# Design review: a minibinder against a Bacteroides fragilis Arm DNA-binding domain

The starting design was a helical minibinder of 94 residues that laid its first two helices against an Arm DNA-binding domain-containing protein from Bacteroides fragilis.

Target sequence: MANLFITIVPTKKMLNGKHKVRIAVSHNLATRYIPTNIIIDAENEFKNGKVVKRPDKDILNARLKKIYDMYYERCMKIEYANTLTCTQLIKYCIFAESR

Starting binder: GPAERRRLRRRIADLRDDLYDEWYDILLDLARLYRNGGLSRRQYARAKRRSMRRLRSALRRIERIEALQRAGRISIAEAELRATRRDAREMLRQ

A model of the two together, with the target as the first chain:
Amino acid sequence: MANLFITIVPTKKMLNGKHKVRIAVSHNLATRYIPTNIIIDAENEFKNGKVVKRPDKDILNARLKKIYDMYYERCMKIEYANTLTCTQLIKYCIFAESR
Amino acid sequence: GPAERRRLRRRIADLRDDLYDEWYDILLDLARLYRNGGLSRRQYARAKRRSMRRLRSALRRIERIEALQRAGRISIAEAELRATRRDAREMLRQ
């Protein structure tokens, strides 16, 4: 079953030195990452699954929770998810509401 | 050999991650345009849908690379990987 969590990936630092916050998806012995549109200025602004040390952290964490809940719900709706690789699962979750 | 196949699988996975990153950069740019009045609500929705279709198309190209790798066509898969990485930004923004 898929396990989702909010994280950053320090090795995927943006060219301007900032970090995208990402949804990690662990499924069938693999972990891959879905980026979000939430950007922090430095690695130390993220700890224990939360944005920290900035004035707008509560707004950003609320947005992250909405994004997390959206992908979690999409993953839980997939029948026969155990037959999918992690990359296939993520593709379906990204395109789930797409026509 | 086996080491070449493992390295190729890692590079394919990295390219997929980079496509998702570029796609979200495009979504950030679209949101900024909408917020600033450069797009109507309808134009914004349409541009987001177009961006999703372009991502799906780019991912199909990666699926072809994976099929080549599984078939043992390593040199062809590597050439297609290099071409896709070269084209990635334009594929998503066209």
């Amino acid at each position: 079953m898929a396990n989702l969590f909010i994280t950053i990936v320090p090795t995927k630092k943006m060219l301007n030195g900032k970090h995208k916050v990402r949804i990690a998806v662990s499924h069938n012995l693999a972990t891959r990452y879905i980026p979000t549109n939430i950007i922090i200025d430095a690695e130390n602004e993220f700890k224990n699954g939360k944005v920290v040390k900035r004035p707008d952290k509560d707004i950003l964490n609320a947005r992250l929770k909405k994004i997390y809940d959206m992908y979690y719900e999409r993953c839980m709706k997939i029948e026969y998810a155990n037959t999918l690789t992690c990359t296939q699962l993520i593709k379906y979750c990204i395109f789930a509401e797409s026509r | 050999g086996p080491a070449e196949r493992r390295r190729l699988r890692r590079r394919i996975a990295d390219l997929r991650d980079d496509l998702y990153d570029e796609w979200y950069d495009i979504l950030l740019d679209l949101a900024r345009l909408y917020r600033n009045g450069g797009l109507s609500r309808r134009q914004y929705a349409r541009a987001k849908r177009r961006s999703m279709r372009r991502l799906r198309s780019a991912l199909r190209r990666i699926e072809r690379i994976e099929a080549l790798q599984r078939a043992g066509r390593i040199s062809i898969a590597e050439a297609e990987l290099r071409a896709t990485r070269r084209d990635a930004r334009e594929m998503l923004r066209q």

All structures and outcomes here came from computation, and none was measured.

On binder helix 1, the acidic D17, D21 and D25 faced a basic patch formed by target K12, K20, R22 and R32. Beside them, binder Y20, W23 and Y24 covered the surface around target P35, I90 and I94. Helix 2 gathered M52, L55, R56 and L59 around the target's F95, while its E63 formed a salt bridge with target K91. Each step was built on and compared with the reference, meaning the best design so far.

## Step 1: R16->K/L55->I

The pair R16->K/L55->I was about level with the reference by the score and was not kept. Binder R16 had rested against target T87, and binder L55 against target F95. Neither replacement held a steady contact, and the binder adopted a different pose, so the similar result did not mean the same interface.

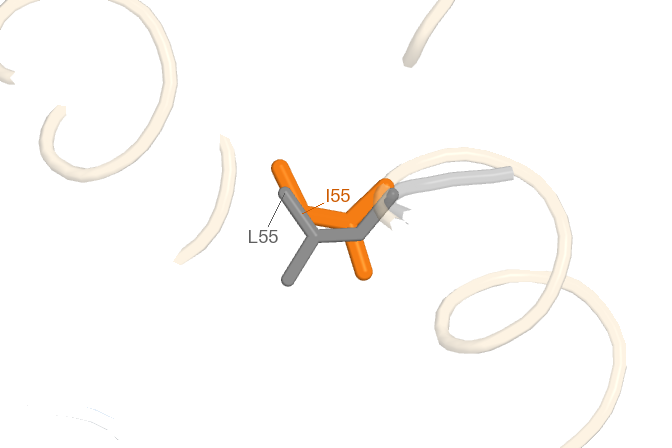
L55->I with the old binder overlaid on the new pose, the old side chain gray and the new orange; target residues, blue in close-ups, are too distant to appear. Each close-up shows one of several predicted models, with close polar atoms joined by dashes; some don't hold up in repeat predictions, and the text doesn't count them.

## Step 2: Y20->M/E63->I

With Y20->M/E63->I, the design was inferior by the score. The binder's tyrosine had covered target P35, I90 and I94, and its glutamate had paired with target K91. The variant could not be placed reliably, and the cost could not be divided between the lost ring and the lost charge.

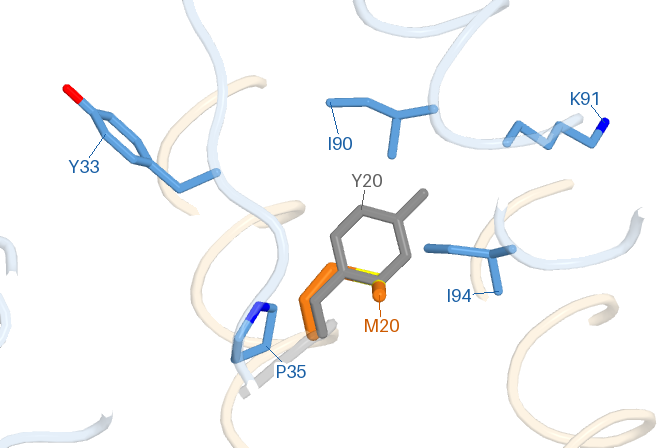
Y20->M overlaid on the reference pose, near target P35, I90 and I94.

## Step 3: D25->E/L28->K/M52->I

D25->E/L28->K/M52->I proved inferior by the score. In the reference, these positions had met target K20, N37 and the I94 and F95 pair, respectively. No dependable pose emerged. A lysine near the target's basic patch or a branched replacement for flexible methionine might have fitted poorly, but neither was tested alone.

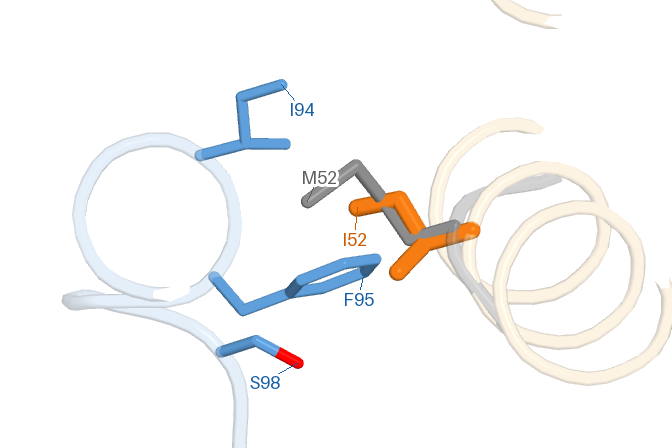
M52->I on the reference pose, beside target I94, F95 and S98.

## Step 4: D17->E/D18->E/D21->Q

By the score, D17->E/D18->E/D21->Q was inferior to the reference. Binder D17 had formed salt bridges with target K12 and R32, and binder D21 with target K20 and R22, whereas binder D18 only grazed the surface. The variant's placement was uncertain. Lengthening the acids and neutralizing position 21 plausibly upset this charge network, however conservative each substitution looked.

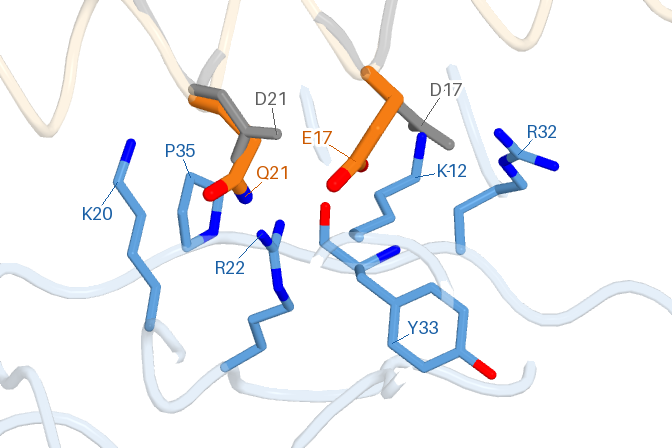
D21->Q and D17->E on the reference pose, among target K12, K20, R22 and R32.

## Step 5: Y20->I/R56->E

Y20->I/R56->E made no clear difference by the score, and the reference stayed. Binder I20 still touched target P35 but no longer reached I90 or I94, while binder E56 remained against target F95. The binder lost polar links to target R32 but gained a hydrogen bond to T87 and helix 2 packing against I94 and K91, which may have compensated.

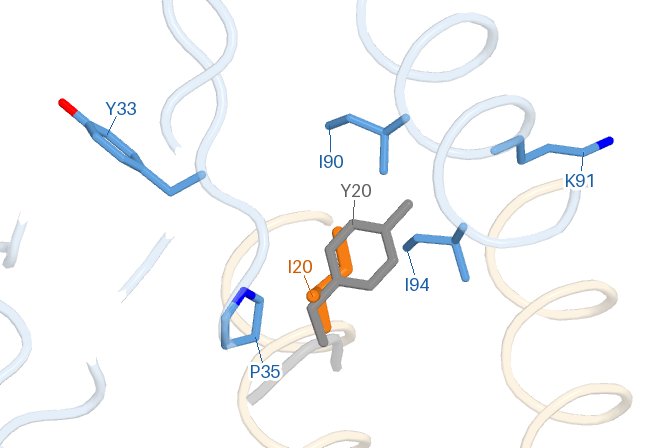
Y20->I with target Y33, P35, I90, K91 and I94.

## Step 6: D21->Y/R56->V

The D21->Y/R56->V variant came out inferior by the score. Tyrosine could not reproduce binder D21's salt bridges to target K20 and R22, and valine shortened a side chain that had lain against target F95. Lost charge pairing was a reasonable explanation, though there was no trustworthy pose to confirm it.

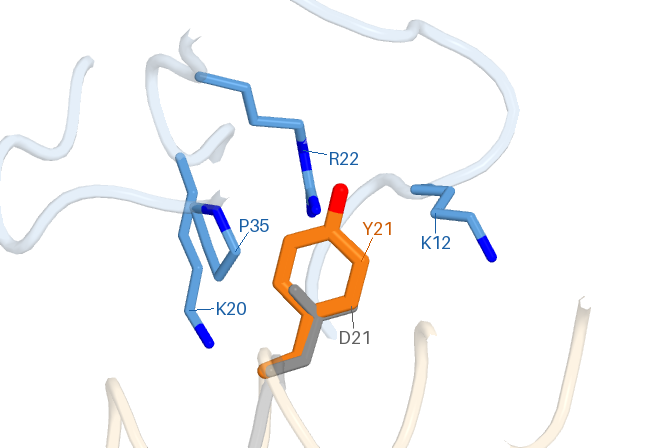
D21->Y on the reference pose, near target K20 and R22.

## Step 7: Y24->W/R56->H

Substituting Y24->W/R56->H gave a design inferior by the score. Binder Y24 had lain along target P35, T36 and N37, hydrogen bonding to the P35 backbone and to Y71. Tryptophan may have been too bulky there, but histidine also changed a neighbor of target F95, and the complex was not confidently modelled.

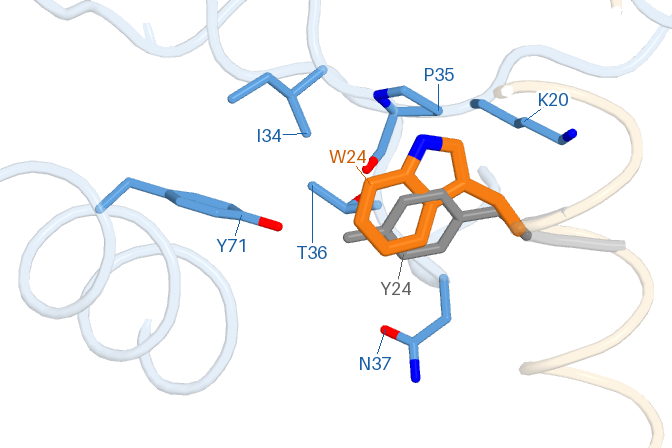
Y24->W on the reference pose, with target P35, T36, N37 and Y71.

## Step 8: M52->L/R56->Y

M52->L/R56->Y was inferior by the score. Both original helix 2 residues had touched target F95, with the methionine also reaching I94. Leucine and tyrosine would ordinarily suit such a nonpolar patch, yet no reliable pose resulted. The contacts did not explain this outcome.

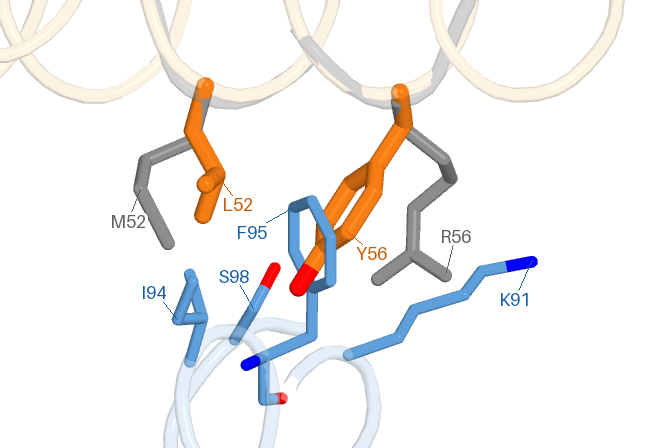
M52->L and R56->Y on the reference pose, around target I94 and F95.

## Step 9: Y24->A/D25->Y

The combination Y24->A/D25->Y ranked as inferior by the score. Alanine removed the ring that had covered target P35 through N37, and tyrosine removed an acidic partner of target K20. The binder found no convincing placement, suggesting that an aromatic residue one position along, facing another way on the helix, could not make up for these losses.

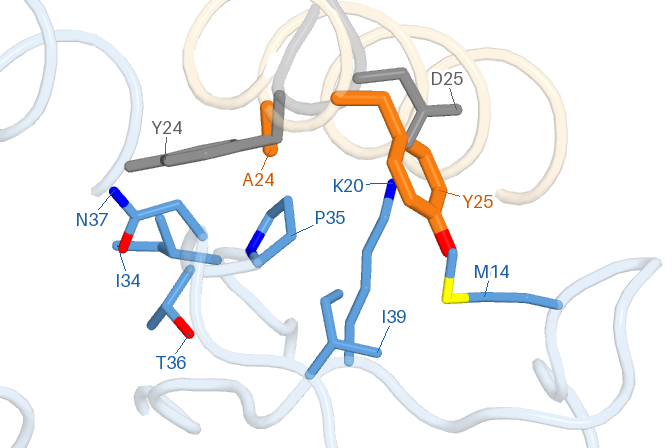
Y24->A and D25->Y on the reference pose, near target K20, P35 and N37.

## Step 10: D21->Y/L55->F/E63->D

D21->Y/L55->F/E63->D left the variant inferior by the score, so the starting design remained the reference. The substitutions removed the acid facing target K20 and R22, added bulk beside F95 and shortened the acid reaching K91. The pose was unresolved. Sharing D21->Y with step 6 strengthened the case for aspartate there without isolating it.

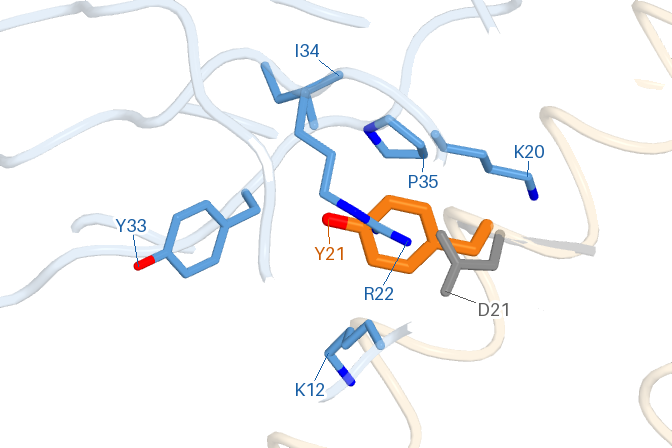
D21->Y on the reference pose, with target K12, K20, R22 and P35.

## Step 11: M52->R/R56->I

M52->R/R56->I was superior by the score and became the reference. Both new residues lay against target F95, and binder R52 added a hydrogen bond to its backbone while giving up the methionine's contact with target I94. Arginine can pack with its long stem and donate hydrogen bonds at its tip, which may have suited this end of the target helix, although the isoleucine could equally have contributed.

On helix 1, binder D14 gained a salt bridge to target R32, while binder D17 let go of target K12 and binder Y20 of target I90.

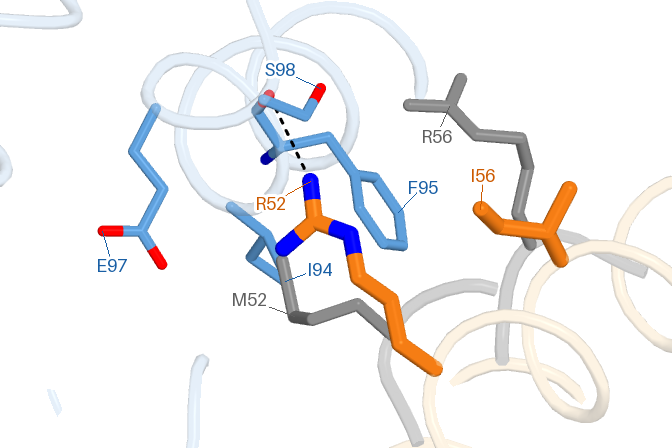
M52->R and R56->I beside target I94, F95, E97 and S98.

## Step 12: E63->I/I74->L

Against the new reference, E63->I/I74->L was far inferior by the score. Binder E63 had paired with target K91, whereas I74, on binder helix 3, had no lasting target contact. No credible pose was obtained. The lost salt bridge or altered packing within the binder might have contributed, but the contacts did not explain so large a drop.

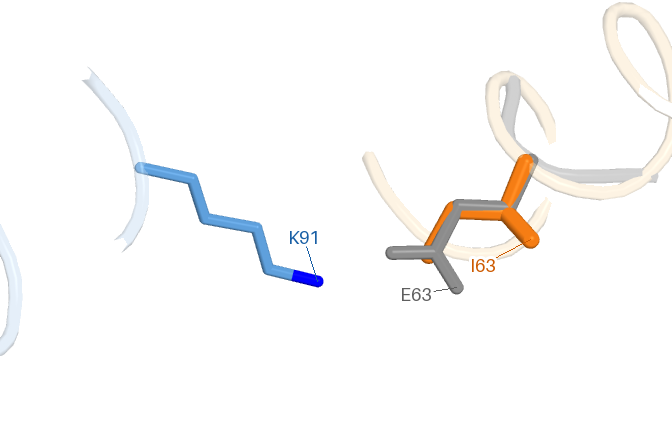
E63->I on the reference pose, opposite target K91.

## Step 13: L28->M/R52->L/E66->K

The design carrying L28->M/R52->L/E66->K was inferior by the score, and by a wide margin. Binder L28 had touched target N37, and binder E66 had only brushed target T87. Leucine at 52 could not supply arginine's hydrogen bond to target F95, and lysine added positive charge near a basic surface. Either might have hurt, but the pose was too uncertain to tell.

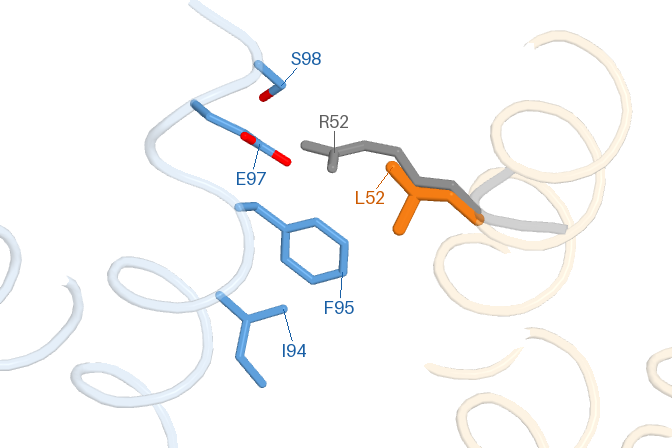
R52->L on the reference pose, near target I94, F95 and S98.

## Step 14: Y20->D/E66->D

Y20->D/E66->D turned out far inferior by the score. Binder Y20 had covered target P35 and I94, while binder E66 was peripheral. Although no firm pose supported the inference, position 20 was the likelier cause, since burying a small charged group against nonpolar residues is costly.

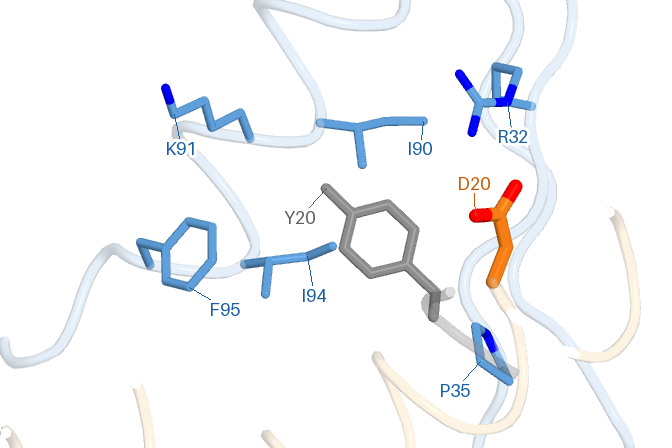
Y20->D with target R32, P35, I90 and I94.

## Step 15: R16->E/W23->Y/Y24->F

With R16->E/W23->Y/Y24->F, the design was far superior by the score and was carried forward as the reference. Binder E16 retained the packing and hydrogen bond that arginine had made with target T87, and added packing and a salt bridge with target R32. Binder D14 and D17 left that arginine and paired with target K12.

Binder Y23 lay against target F95, where tryptophan had met I94. Lacking a hydroxyl, binder F24 lost the hydrogen bond to target Y71 and settled against I34, P35 and I94. Better charge matching and a closer nonpolar fit were both plausible causes, and no single substitution could be credited.

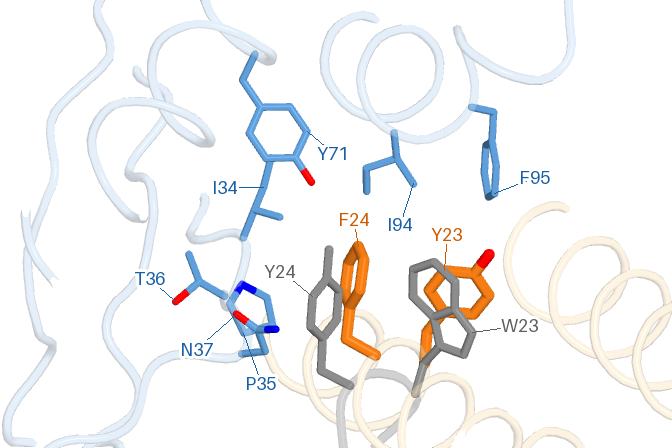
Y24->F and W23->Y among target I34, P35, Y71, I94 and F95.

## Step 16: A13->E/R52->W

By the score, A13->E/R52->W was inferior, and it was dropped. Binder E13 added a salt bridge to target R32, and binder W52 spread from target F95 onto K91, I94 and S98. However, binder D17 regained target R32 while losing its packing and backbone hydrogen bond with target Y33, and binder Y23 came away from target F95. Those losses may have outweighed the new contacts.

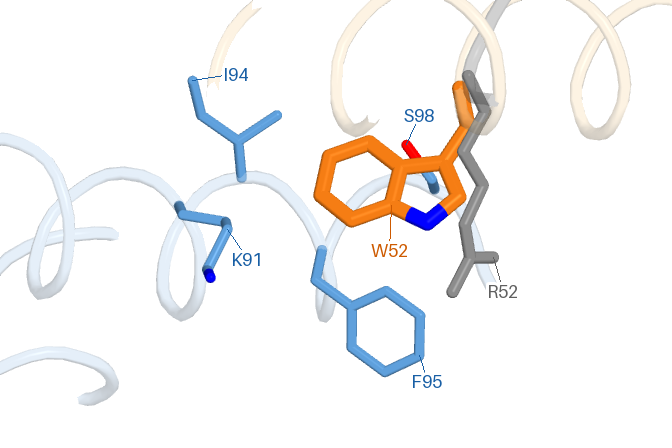
R52->W against target K91, I94, F95 and S98.

## Step 17: L28->F/E63->I

L28->F/E63->I roughly matched the reference by the score and was not adopted. Binder F28 touched target T36 as well as N37. Binder I63 gave up a hydrogen bond to target Q88 and the salt bridge to K91, but lay against T87 and Q88. In this background, the salt bridge appeared dispensable.

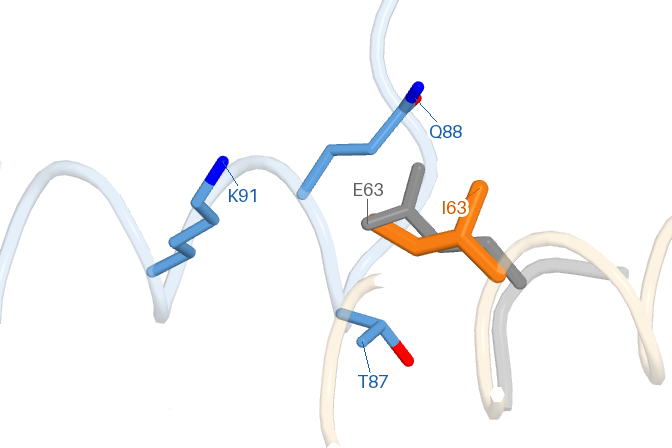
E63->I beside target T87, Q88 and K91.

## Step 18: R60->N/E63->I

R60->N/E63->I was neither clearly superior nor inferior by the score, leaving the reference in place. Binder R60 had held a positive charge close to target K91, and asparagine replaced that likely repulsion with a hydrogen bond. Binder I63 again traded its polar contacts for packing at target T87 and Q88, while binder Y23 lost target F95. The gains and losses may have cancelled.

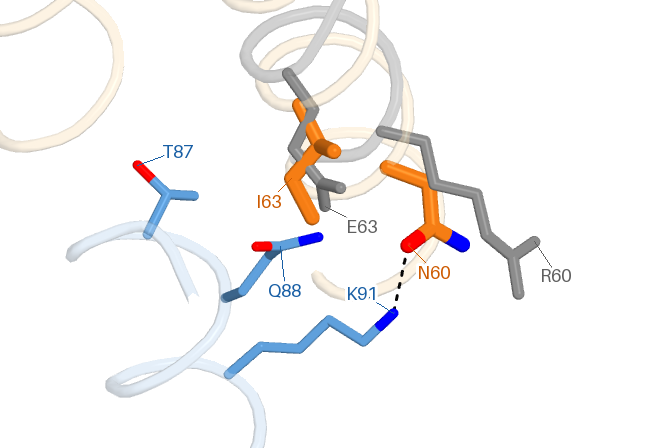
E63->I and R60->N with target T87, Q88 and K91.

## The resulting design: R16->E/W23->Y/Y24->F/M52->R/R56->I

The best design combined the substitutions of steps 11 and 15. It was far superior to the start by the score, and its interface was predicted with confidence.

Final binder: GPAERRRLRRRIADLEDDLYDEYFDILLDLARLYRNGGLSRRQYARAKRRSRRRLISALRRIERIEALQRAGRISIAEAELRATRRDAREMLRQ

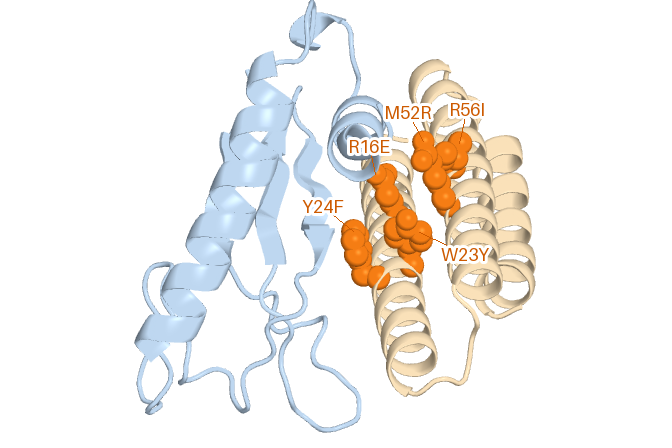
The final complex, with the target pale blue, the binder pale orange and side chains that differ from the start as orange spheres.

## What the predictions favored

The predictions favored an acidic face along binder helix 1: D14 and D17 for target K12, E16 for target R32, and D21 and D25 for target K20, with binder D21 also reaching target R22. Binder E66 joined in from helix 2, meeting target R32 and T87.

Beside these charges, the preferred design covered target I34, P35, I90, I94 and F95 with binder Y20, Y23 and F24. Isoleucine was tolerated at position 20 in one pairing. Helix 2 enclosed target F95 with a long arginine at 52 and aliphatic residues at 55 and 56, while binder L59 lay along target K91. Binder positions 28, 60 and 63 were more permissive in the final background, although E63->I had appeared in inferior variants earlier.

The predictions disfavored variants that removed the acid at binder position 21, put aspartate or methionine at 20, put alanine or tryptophan at 24, or put leucine, isoleucine or tryptophan at 52. All of these came with other substitutions, so each warning is an inference. Overall, the modelled target favored matched charges beside well-fitted nonpolar side chains, and added bulk was no dependable route to a better design.